Biochemist: A tryptophan sits on a helix at this site, near a loop bearing leucine and phenylalanine. The target is an NADPH-dependent FMN reductase-like domain-containing protein: MNAVRILGLCGSLRRGSYNRRLLDVAARELPESAVFEVFDRLGGIPPYSEDIPAPAAVTALREAIRDADGMLIATPEYNASLPGQLKNALDWASRPFPDNALRDKPVVVVGASTGLFGAVWAQAELRKVLTTIGAQVVDAELPVGQAHGAFTSDGRLGDDRLRSELAGLIDRLACLSDHRVVEQCG

The starting minibinder is: MSAREILRRLLRASQSSIRRFEKLLRKHEGSDDPETRADVRKFRRDIRQYRREIRDLRRLLRQ

Structure prediction before any mutation:
Amino acid sequence: MNAVRILGLCGSLRRGSYNRRLLDVAARELPESAVFEVFDRLGGIPPYSEDIPAPAAVTALREAIRDADGMLIATPEYNASLPGQLKNALDWASRPFPDNALRDKPVVVVGASTGLFGAVWAQAELRKVLTTIGAQVVDAELPVGQAHGAFTSDGRLGDDRLRSELAGLIDRLACLSDHRVVEQCG
Amino acid sequence: MSAREILRRLLRASQSSIRRFEKLLRKHEGSDDPETRADVRKFRRDIRQYRREIRDLRRLLRQ
């Protein structure tokens, strides 16, 4: 039986970031049978250019996306937008167009910020980018605000409403990513 | 997927997002905390800009 494979991307390169913690918290809501892996080589990807062949890190990223059944992306908000290096990685992954690895890929976007509104503008921009690329983006956000106090010591979101919203988003992701399910998700 | 089809998807997603963002804004209106009130004012301005973008998308789709 083939396990559902979910690929995680974290928009923050810093180990221990709130968005990496959020990604890990969200992954715990996946079914135990699911395989979750984070692609951790985003920092080594050079600026996108049609003039150079895809570097090894880009080839690895494209393969990881292609092999995944669905994706979970956690983004901080830098200047009301997603981080430049995350956008750069997606620019590389969007090729070849239109038959890129992201095409029709189920994606859930989440985000954490120290501010009040939990990176919703970055999340919306990221969904716009992914939609334009051709991914199957769940039309929702998870706005984890005041991230410095958002996580419990046992690795969960402290806010009951956010926990419930997260569980629902992950259920939708798992459903859309599981090719064996005949019923519609959401 | 055509450029027009992409614009339709972006319009629908933006309309859905703005409804959710307005709910999020309302949850924090009425706070006495000065820092929260400043954040709310900025968020309200950002929502107004987003509404303008939605109107622009509609215009493009009607052409």

Structural biologist: That tryptophan is W121, and the binder has 63 residues, so any higher number is the target's. All structures and binding changes here are computed, not measured.

Biochemist: What does the first trial, I6->M/L25->I/F43->I, do?

Structural biologist: I6 grazes T132, L25 grazes F117, and F43 rests against F117, V120 and W121. The variant is predicted to bind much more weakly. M6 packs against T132, but I25 loses contact and I43 keeps only W121. Lost aromatic packing may contribute.

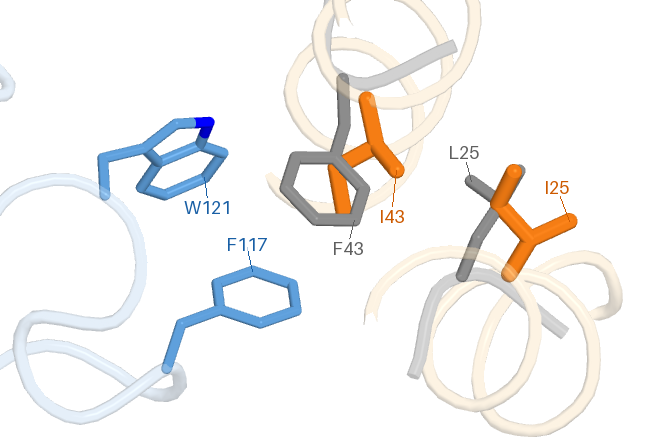
F43->I/L25->I overlaid near F117 and W121, with old side chains gray, new ones orange and target residues blue. Throughout, dashed lines are the polar contacts of just the one model drawn; the description keeps to bonds found in a majority of the models.

Biochemist: And R12->A?

Structural biologist: R12 only brushes D139. Predicted binding is essentially unchanged. Alanine brushes it too, so the long, charged side chain seems dispensable.

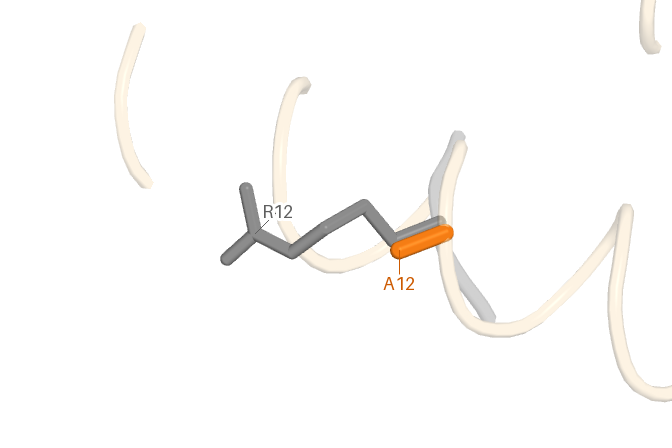
R12->A, with no target residue near enough to draw.

Biochemist: What about S17->P/D39->N/F43->Y?

Structural biologist: In the parent sequence, still the starting one, S17 hydrogen-bonds to R127, D39 meets L116, and F43 covers the hydrophobic patch around W121. Much weaker binding is predicted, with no reliable placement. Proline could disrupt the first helix, though its effect isn't isolated.

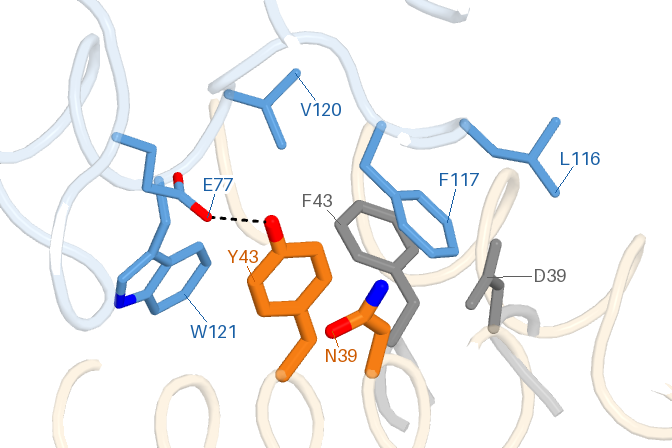
F43->Y/D39->N near L116, F117, V120 and W121.

Biochemist: How does H28->I fare?

Structural biologist: H28 lies against L116 and F117. This version is predicted to bind more weakly. Isoleucine keeps both partners, while the binder's T36 gains L116 and L24 loses P143. A branched side chain may fit here less well than a flat ring.

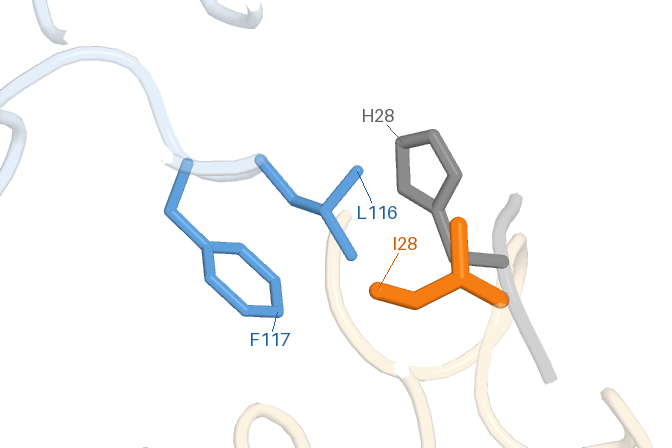
H28->I beside L116 and F117.

Biochemist: And A13->L/S17->I/H28->Y?

Structural biologist: A13 skims D139, S17 bonds to R127, and H28 touches L116 and F117. The prediction is weaker binding. L13 reaches R127, K128 and D139, and Y28 keeps histidine's partners. I17 packs against A124 but cannot make serine's hydrogen bond, one possible cost.

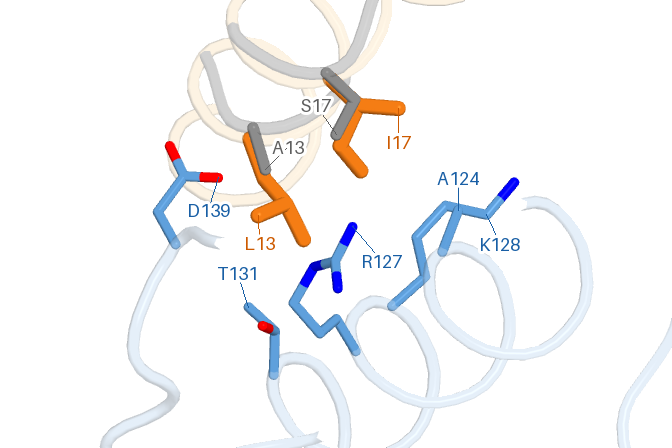
A13->L/S17->I near A124, R127, K128 and D139.

Biochemist: What happens with L10->Q/F21->Y/L24->W?

Structural biologist: L10 leans on K128 and T131; F21 on V120, W121, A124 and E141; L24 on F117 and P143. The trio is predicted to bind far more weakly, and its position is uncertain. Added polarity or bulk may spoil this greasy face.

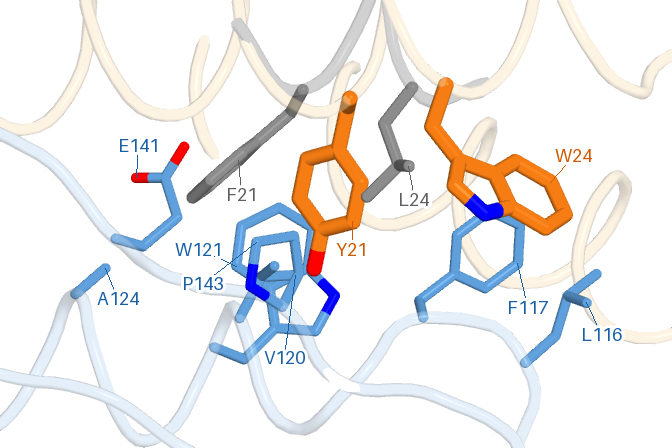
F21->Y/L24->W overlaid near F117, V120, W121 and P143.

Biochemist: And S16->A/D39->L?

Structural biologist: S16 hydrogen-bonds to D139, and D39 sits against L116. Predicted binding weakens sharply, leaving no trustworthy arrangement to inspect. Alanine lacks the bonding hydroxyl, but either replacement could be responsible.

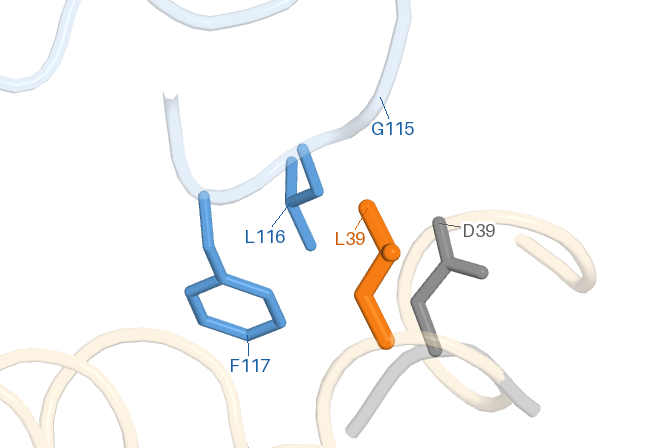
D39->L overlaid near G115, L116 and F117.

Biochemist: What about F21->L alone?

Structural biologist: F21 spans V120, W121, A124 and E141. With leucine, the binder is expected to bind more weakly. It retains only V120 and W121, suggesting the larger ring fills this space better.

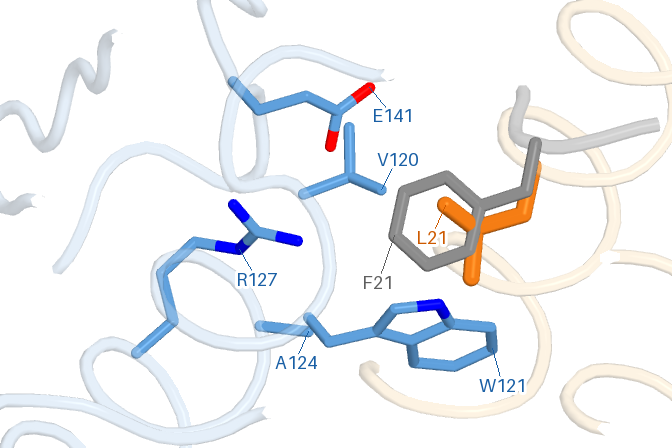
F21->L near V120, W121, A124 and E141.

Biochemist: And F21->L/H28->L?

Structural biologist: That changes both the ring on W121's helix and the one against L116 and F117. The pair is predicted to bind much more weakly, with no dependable docking. It fares worse than F21->L alone, so losing the ring at 28 probably adds harm.

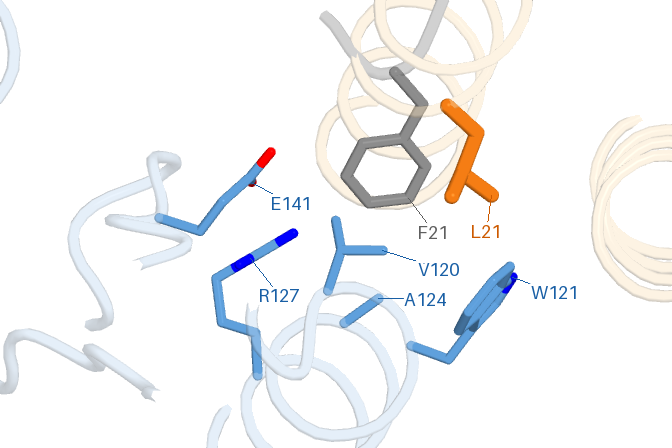
F21->L near V120, W121, A124 and R127.

Biochemist: How about S17->T?

Structural biologist: Serine's hydroxyl bonds to R127. Threonine is predicted to bind more tightly and enters the parent sequence. The same bond persists, so contacts don't explain the gain; the extra methyl might steady the side chain.

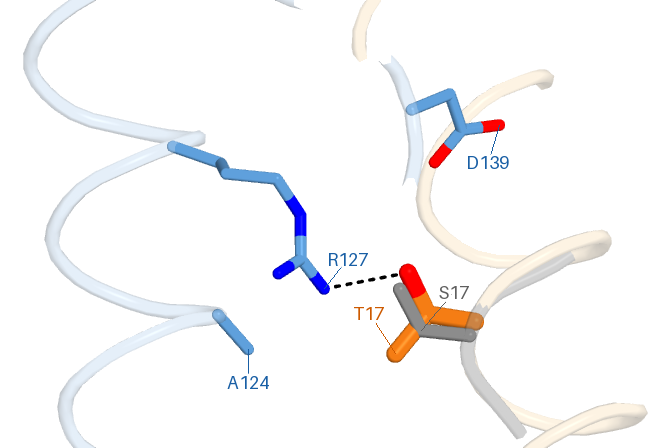
S17->T near A124, R127 and D139.

Biochemist: What does A13->L/H28->F do?

Structural biologist: A13 hardly reaches D139, while H28 meets L116 and F117. Tighter binding is predicted, and both replacements carry forward. L13 packs against R127 and D139, F28 keeps histidine's partners, and the binder's L24 and T36 gain V120 and L116. Broader nonpolar contact plausibly helps, though the credit can't be divided.

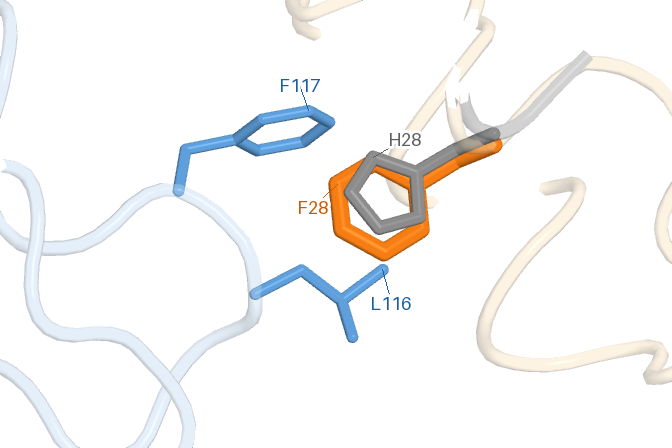
H28->F beside L116 and F117.

Biochemist: And F43->K?

Structural biologist: F43 contacts F117, V120 and W121. Lysine is predicted to bind far more weakly than the parent sequence. It holds only W121, and the binder's T17 loses its bond to R127. A flexible, charged chain probably covers this hydrophobic patch poorly.

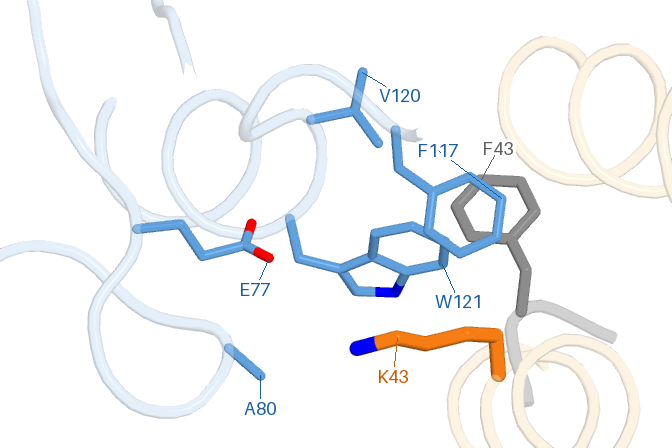
F43->K near F117, V120 and W121.

Biochemist: What about F43->Y/Y50->I?

Structural biologist: Both original rings touch W121, with F43 also on F117 and V120. Modelled binding is much weaker. Y43 keeps those partners, but I50 has no lasting contact, and the binder's bonds to R127 and E141 disappear. Either the added hydroxyl or the missing ring could be costly.

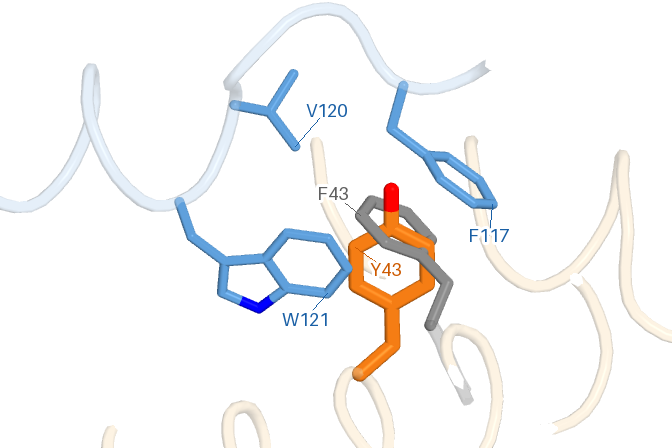
F43->Y near F117, V120 and W121.

Biochemist: And F28->H/T36->I/D46->S?

Structural biologist: F28 touches L116 and F117, T36 touches L116, and D46 lies against W121. This combination is predicted to bind more tightly and becomes the parent sequence. H28 keeps F117, I36 packs against L116, and S46 hydrogen-bonds to W121. The binder's M1 backbone bonds to R103, although T17 lets go of R127 and R20 loses its salt bridge to E141. A greasier partner for L116 and an uncharged one for W121 may outweigh those losses.

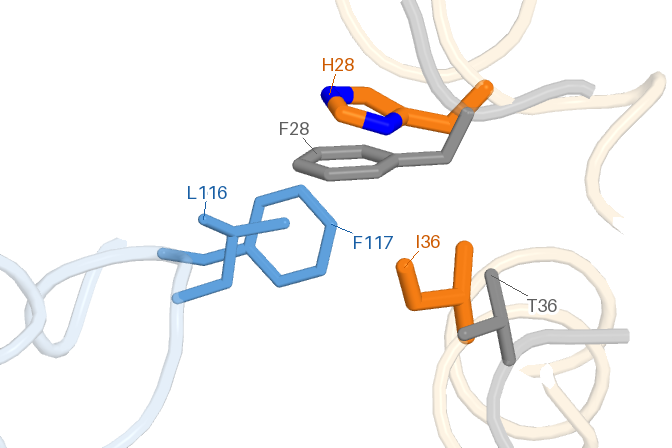
F28->H/T36->I overlaid near L116 and F117.

Biochemist: How does M1->D/Y50->F fare?

Structural biologist: M1's backbone bonds to R103, and Y50 now hydrogen-bonds to E125. The variant is predicted to bind more weakly. D1 forms a salt bridge with R103 and F50 packs against W121, but the E125 bond goes and I36 leaves L116. The new charge pair may not repay those losses.

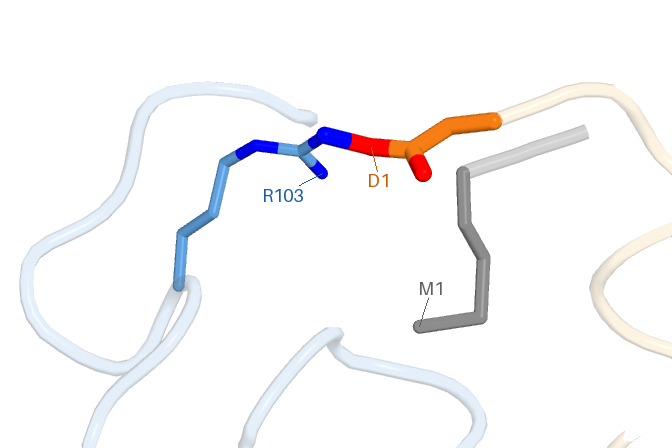
M1->D overlaid near R103.

Biochemist: And S16->N/F21->L/F43->I?

Structural biologist: S16 bonds to D139; F21 and F43 share V120 and W121, with F43 also on F117. Much weaker binding is predicted. N16 preserves the bond, but L21 loses steady contact and I43 retains only W121. Removing both rings likely uncovers the hydrophobic patch.

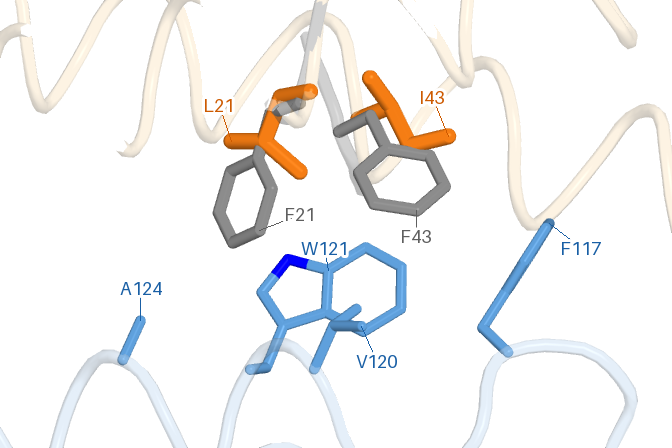
F43->I/F21->L near F117, V120, W121 and A124.

Biochemist: Which design comes out best overall?

Structural biologist: The one carrying A13->L/S17->T/T36->I/D46->S, with histidine restored at 28. It has a confidently modelled interface and is predicted to bind far more tightly than the start: MSAREILRRLLRLSQSTIRRFEKLLRKHEGSDDPEIRADVRKFRRSIRQYRREIRDLRRLLRQ

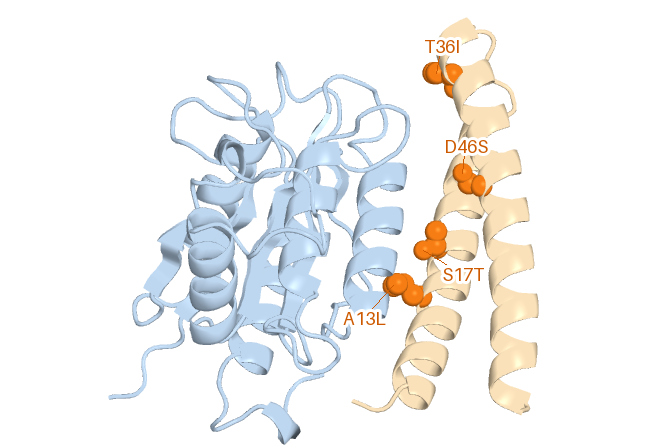
The final complex, target pale blue and binder pale orange, with side chains changed from the start as orange spheres.

Biochemist: So what does this target want?

Structural biologist: The predictions favor phenylalanines at binder positions 21 and 43 over V120 and W121, with L24 and a flat ring at 28 against F117. Around them, the best design places I36 on L116, L10 on K128 and T131, and L13 on R127 and D139. Its polar contacts pair S16 and R20 with D139, S46 with W121, Y50 with E125, and E53 with K128, though none of these is tested alone. Threonine is favored over serine at 17, even though its bond to R127 doesn't last.

The predictions argue against leucine at 21, lysine at 43 and isoleucine at 28. Isoleucine or tyrosine at 43 and proline at 17 also look unfavorable, but appear only alongside other replacements.